User: Which surface of the target, a thioredoxin fold domain-containing protein, does this nanobody cover?

Model: A patch of loops and the short helix among them. The structures and binding effects here are a model's predictions, not measurements.

User: Here is the target: MKVLCPDCKVINNVDPERTGARCGKCKTPLVPEAPGYPMEISDAQFGQAVLKSQVPVLLDLWGQSCPPCRQLAPVLKELAKVYSGRLKVAKLNVEQQPQAAERFGIRGIPTLILFKDGKELARTAGFQPLNRLEVFVRAAL

And the starting nanobody, numbered sequentially rather than by an antibody scheme: QVQLVESGGGLVQAGGSLRLSCAASGFTVYDYMMAWYRQAPGKEREWVAAILIGTDTTKYADSVKGRFTISRDNAKNTVYLQMNSLKPEDTAVYYCYVLKGRVYWGQGTQVTVSA

Structure prediction before any mutation:
């Protein structure tokens, strides 16, 4: 899998079954669980990918028919890059996961939910620029 | 304005069949994920079946697989739930559902399955 170095942001290829991987350029320990880019997850993966995550998770509940969701996607890519090694950015497509909207009690999309240690810390709805998302995730870092 | 109007509910004996209809207005059913949920007395609302956005791909809750079929008629802008081999535990209010930026529900239609 590809993993961005937390310090220099250089992309490294990492065997996810190996431990102790380091950046080839700057030797910083790599954190495959927070790889520096948004990760797509299914409803079935939610428990392992979000609730059992060793790093805080920002979960984006989104859908293809949602223009604000598409506008948010590049902001989430940048957020994941900035916080590589420290924050997992996960995306769950609720238009492909029929149970998800009711499971999370959402009334609209996009909805962003912040998790730490298997617990929801906060949530917000609608498009957010990068600076607002940085403030939003600060409580989990 | 998004509206969902369910019909086709009623009283049926166990082993019987019903077909529910959801007439949609304010959007095209093909362009969105459409679903059926149900709520039995004293229980939480639960998902039953879905037809995914822009496809004919369908998904079902384990409790109804092989007995229920979701479909849509794009010309009539209507989604159906064919319910066969009905059981008393299928007794519930059935709700049509669409996710179009936000969640919309119909008012529901009662299905009662007698032993």

Binder L52 rests on target Q96, binder I53 on target S65 and E95, and binder G101 makes a backbone hydrogen bond with target I109. Would L52T/I53A/G101M bind less well than this parent sequence?

Model: No, it is predicted to bind about as well. Both shortened CDR2 side chains lose steady contact, while M101 keeps the bond and reaches target C66 and P68. Gains and losses may cancel, and the parent stays.

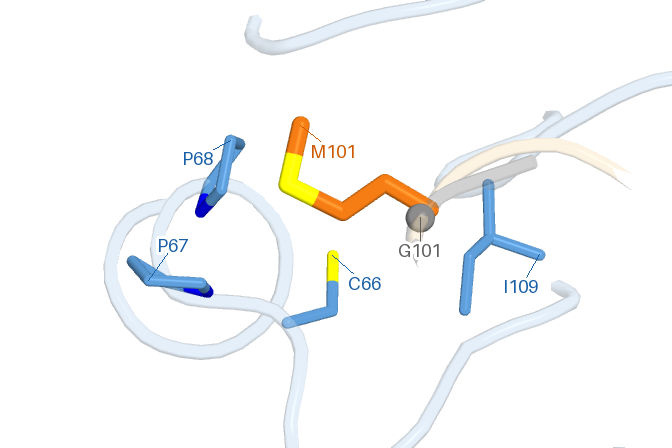
G101M near target C66, P68 and I109, with the old side chain gray, the new one orange and the target blue. Only one of the repeated predictions is pictured each time, with dashes for its possible hydrogen bonds; the discussion ignores those that don't recur across predictions.

User: Binder K59 hydrogen-bonds to the target's Q96 backbone and lies against its P98, while binder R102 grazes target R107 and G108. What does K59Y/G101Y/R102Y do to affinity?

Model: It sharply reduces predicted affinity, leaving no reliable pose. Losing the lysine's bond or crowding CDR3 with rings could each explain that.

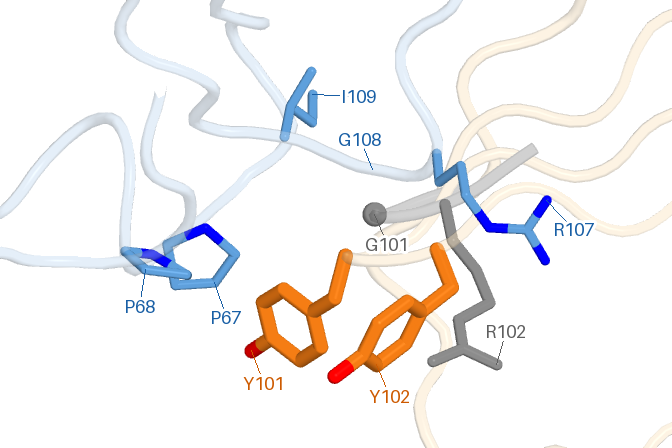
G101Y and R102Y near target P68 and R107 to I109.

User: Binder M33 sits against target E95 and P98. Does M33W/L52P/I53F bind more tightly or more loosely?

Model: Far more loosely, in the prediction, with no dependable placement. Tryptophan may be too bulky, or proline may distort CDR2.

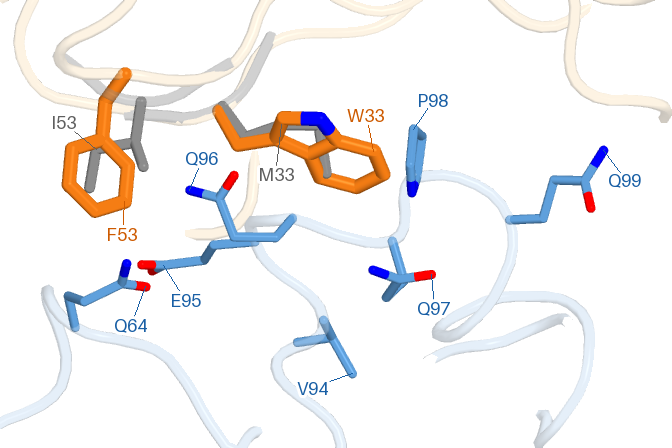
M33W and I53F laid onto the parent's pose, near target V94 to Q99.

User: Binder V103 touches target R107 and shares a backbone hydrogen bond with it. Does V103E compromise recognition?

Model: Yes, predicted recognition suffers, and the pose becomes uncertain. Despite the neighboring arginine, this spot may accommodate a charged side chain poorly.

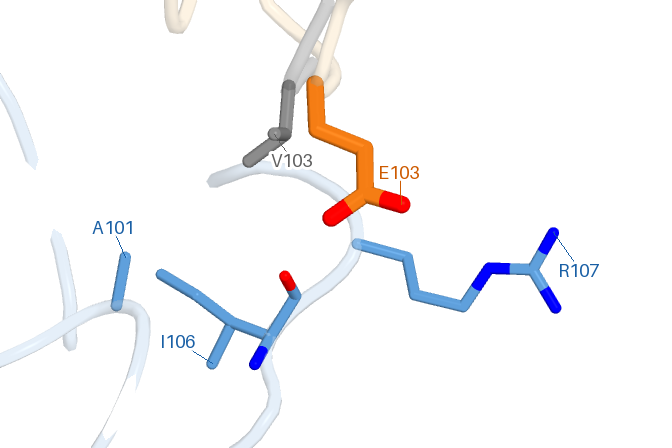
V103E near target A101, I106 and R107.

User: Binder L99 nestles against target V94 and I109. Where does M33F/L99I land relative to the parent sequence?

Model: Far below it in predicted binding, with no convincing pose. Both substitutions stay hydrophobic, so shape is the likely problem, though this pair cannot show where.

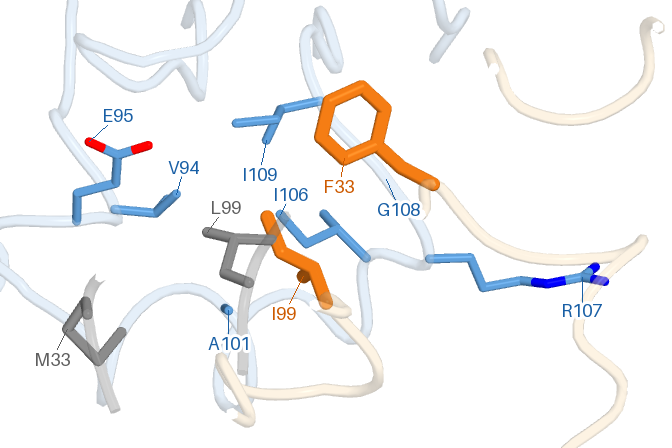
L99I and M33F near target V94, E95 and I109.

User: Binder Y97 lies on target A101. What affinity change is expected for Y97M/V103I?

Model: None to speak of. M97 loses steady contact, while I103 keeps its backbone bond and also touches target I106, perhaps compensating.

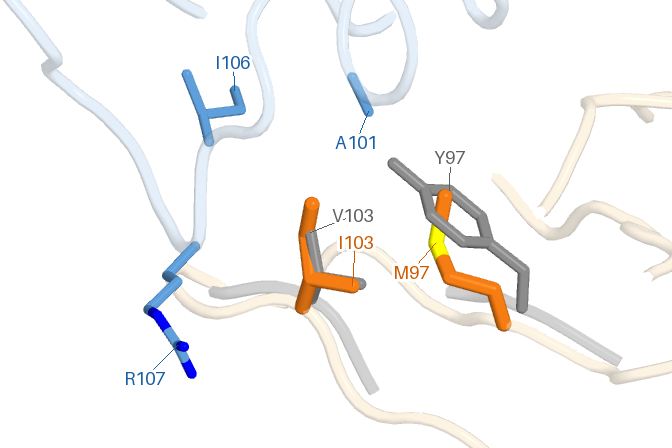
V103I and Y97M near target A101, I106 and R107.

User: Would L52V/K59E/L99P, changing the binder's contacts with target Q96, P98, V94 and I109, bind less well?

Model: Yes, much less well by prediction, and no pose is trustworthy. Glutamate cannot donate lysine's hydrogen bond, and proline may bend CDR3; either could contribute.

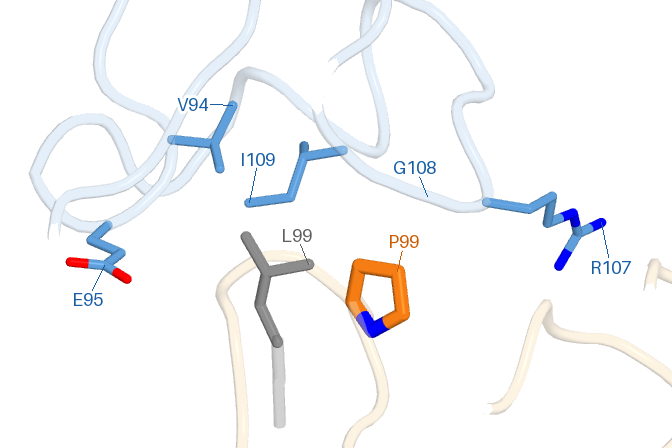
L99P near target V94 and R107 to I109.

User: Binder D31 only brushes target S65. What does D31G do to affinity?

Model: Predicted affinity falls steeply, and the pose is no longer reliable. So faint a contact doesn't explain this; glycine may make CDR1 too flexible.

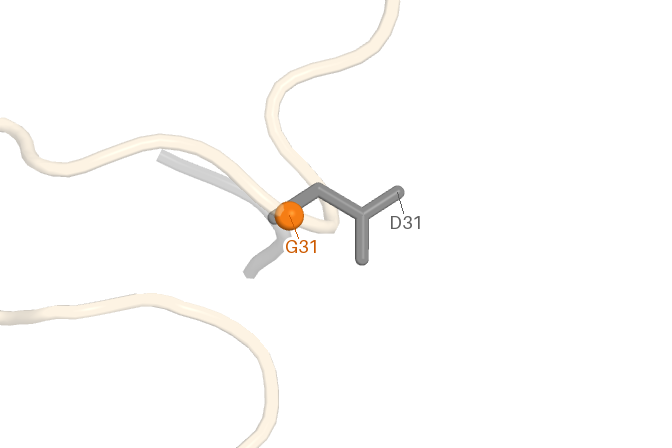
D31G, with no target residue close enough to draw.

User: L52P/K59D/Y97I replaces binder residues touching target Q96, P98 and A101. Tighter or looser?

Model: Much looser, the model predicts, without a settled pose. Every variant replacing K59 so far fares badly, which suggests its bond matters, but each carries other substitutions.

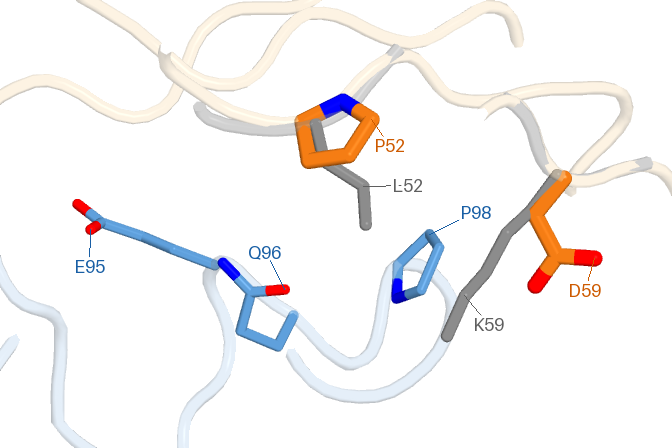
K59D and L52P laid onto the parent's pose, near target E95, Q96 and P98.

User: Binder Y32 rests on target S65. Does Y32L/L52Y/R102Q compromise recognition?

Model: Yes, severely in the prediction, which finds no credible pose. Position 32 may need its ring, or a tyrosine at 52 may crowd target Q96.

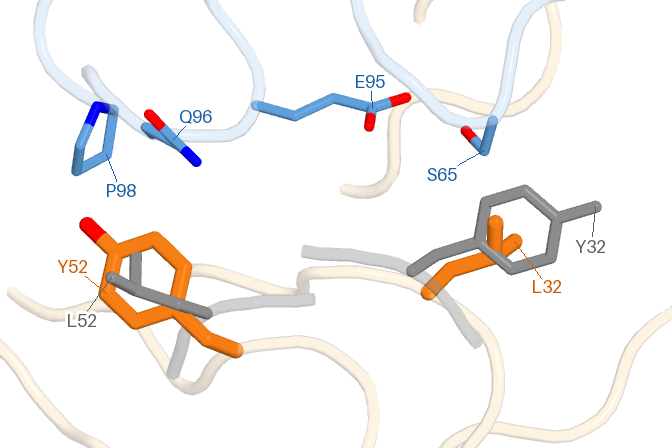
L52Y and Y32L near target S65, E95, Q96 and P98.

User: Where does G101A/R102I land, changing the binder turn beside target R107 to I109?

Model: Below the parent in predicted binding, with an uncertain pose. Methionine is tolerated at 101 in an earlier variant, so size alone is an unlikely cause; the branched isoleucine may strain the turn.

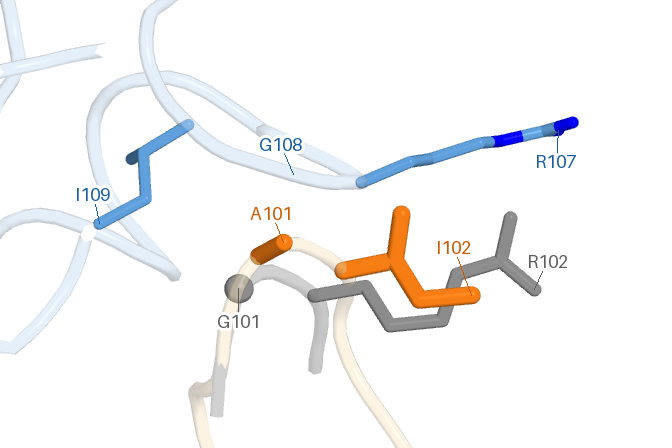
G101A and R102I near target R107, G108 and I109.

User: What change is expected from V103S, at the binder valine paired with target R107?

Model: Essentially none. Serine keeps the R107 contacts and adds a hydrogen bond to the target's I106 backbone, while binder Y37 loses touch with target E102. Valine, isoleucine and serine all seem acceptable, perhaps because the backbone does most of the work.

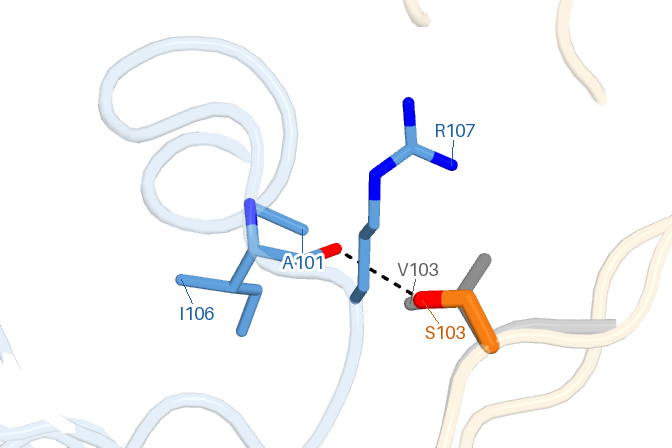
V103S near target A101, I106 and R107.

User: Would Y32F/L52M/R102E, at the binder residues beside target S65, Q96 and R107, bind less well?

Model: No, it is predicted to bind better and becomes the parent sequence. F32 still rests on target S65, and M52 reaches both Q96 and P98. Binder E102 only grazes target R107 and G108, though swapping its charge may ease repulsion from that arginine. No single substitution can take the credit.

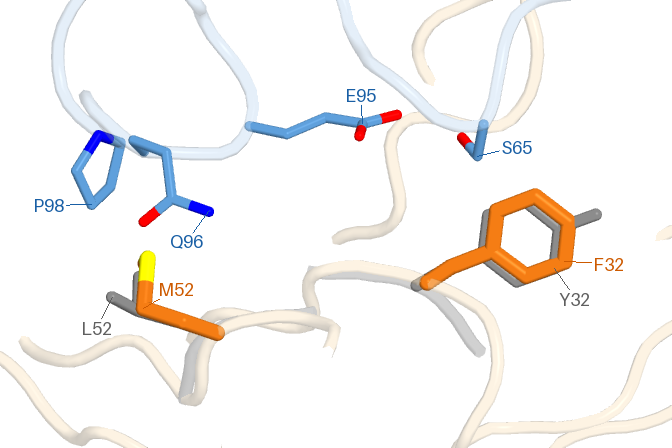
L52M and Y32F near target S65, E95, Q96 and P98.

User: In this parent, binder D31 skims target S65, and binder I53 skims target S65, E95 and Q96. What does D31K/I53A do to affinity?

Model: It raises predicted affinity, so both substitutions carry forward. Neither new residue makes steady contact, so contacts don't explain the gain. Lysine might suit the acidic target E95 at a distance.

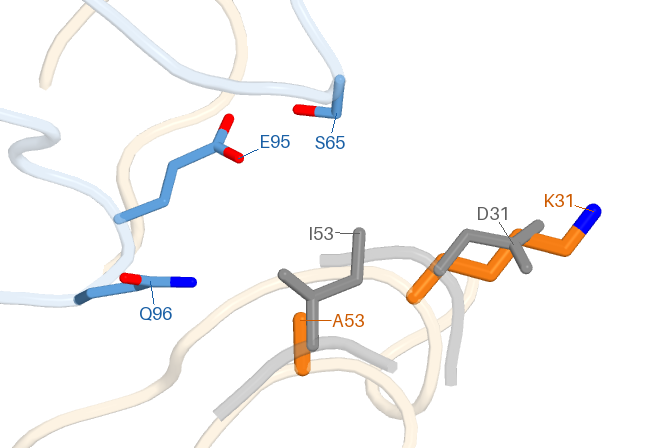
I53A and D31K near target S65, E95 and Q96.

User: Binder M33 now leans on target P98. Does M33F alone bind more tightly or more loosely?

Model: Far more loosely, according to the model, with no reliable pose. Together with the tryptophan variant, this suggests the space fits a flexible chain but not a rigid ring.

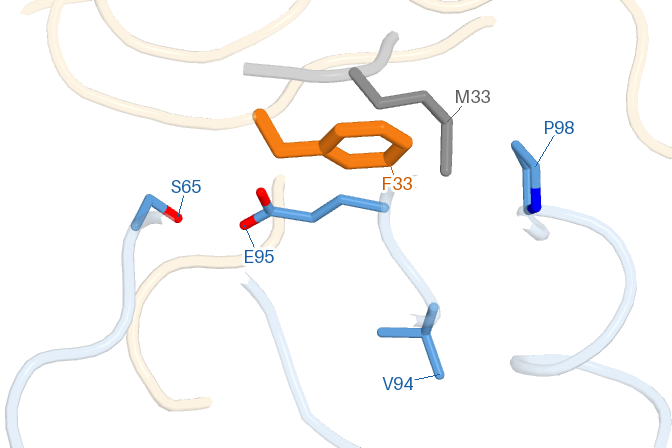
M33F near target V94, E95 and P98.

User: Binder L99 still touches target V94 and I109. Does L99I alone compromise recognition?

Model: No, predicted recognition improves, and the substitution is kept. Isoleucine touches the same two residues, so its branching may fit them better or steady the strand. That points to M33F as the likely trouble in the earlier pair.

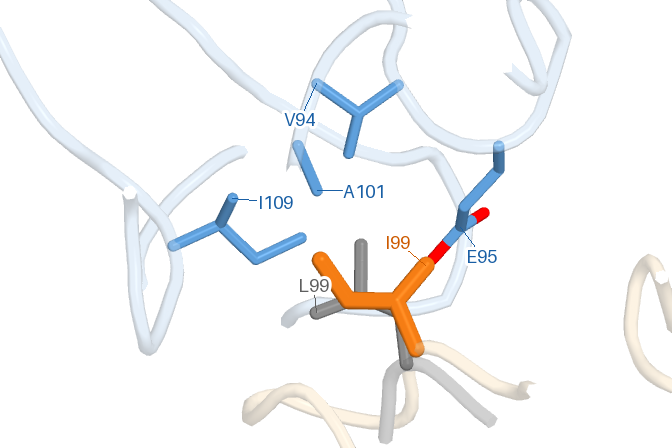
L99I near target V94, E95, A101 and I109.

User: Which design comes out best overall?

Model: D31K/Y32F/L52M/I53A/L99I/R102E, predicted to bind far better than the start, with moderate confidence in its interface. Its sequence is: QVQLVESGGGLVQAGGSLRLSCAASGFTVYKFMMAWYRQAPGKEREWVAAIMAGTDTTKYADSVKGRFTISRDNAKNTVYLQMNSLKPEDTAVYYCYVIKGEVYWGQGTQVTVSA

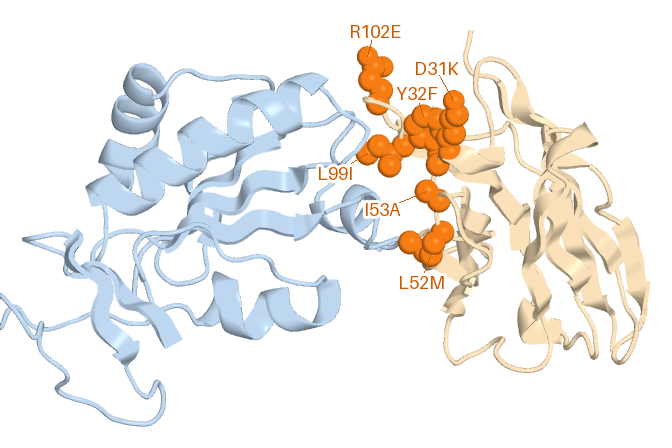
The final complex, with the target pale blue, the binder pale orange and the substituted side chains as orange spheres.

User: So what does this target want from a binder?

Model: The predictions favor enclosing target P98 with binder M33, W47, A50 and K59, with hydrogen bonds from binder Y37 and K59 to the target backbone at P98 and Q96. Of these, Y37, W47 and A50 are never varied. Binder M52 covers target Q96, and isoleucine at 99 suits the hydrophobic target pair V94 and I109.

Binder positions 101 and 103 pair through their backbones with target I109 and R107 and allow some variety, with uncharged side chains preferred at 103. Position 53 can be small.

The predictions disfavor an aromatic ring at 33, glycine at 31 and glutamate at 103. Replacing K59, or putting proline at 52 or 99, also looks risky, though that evidence comes only from combined substitutions.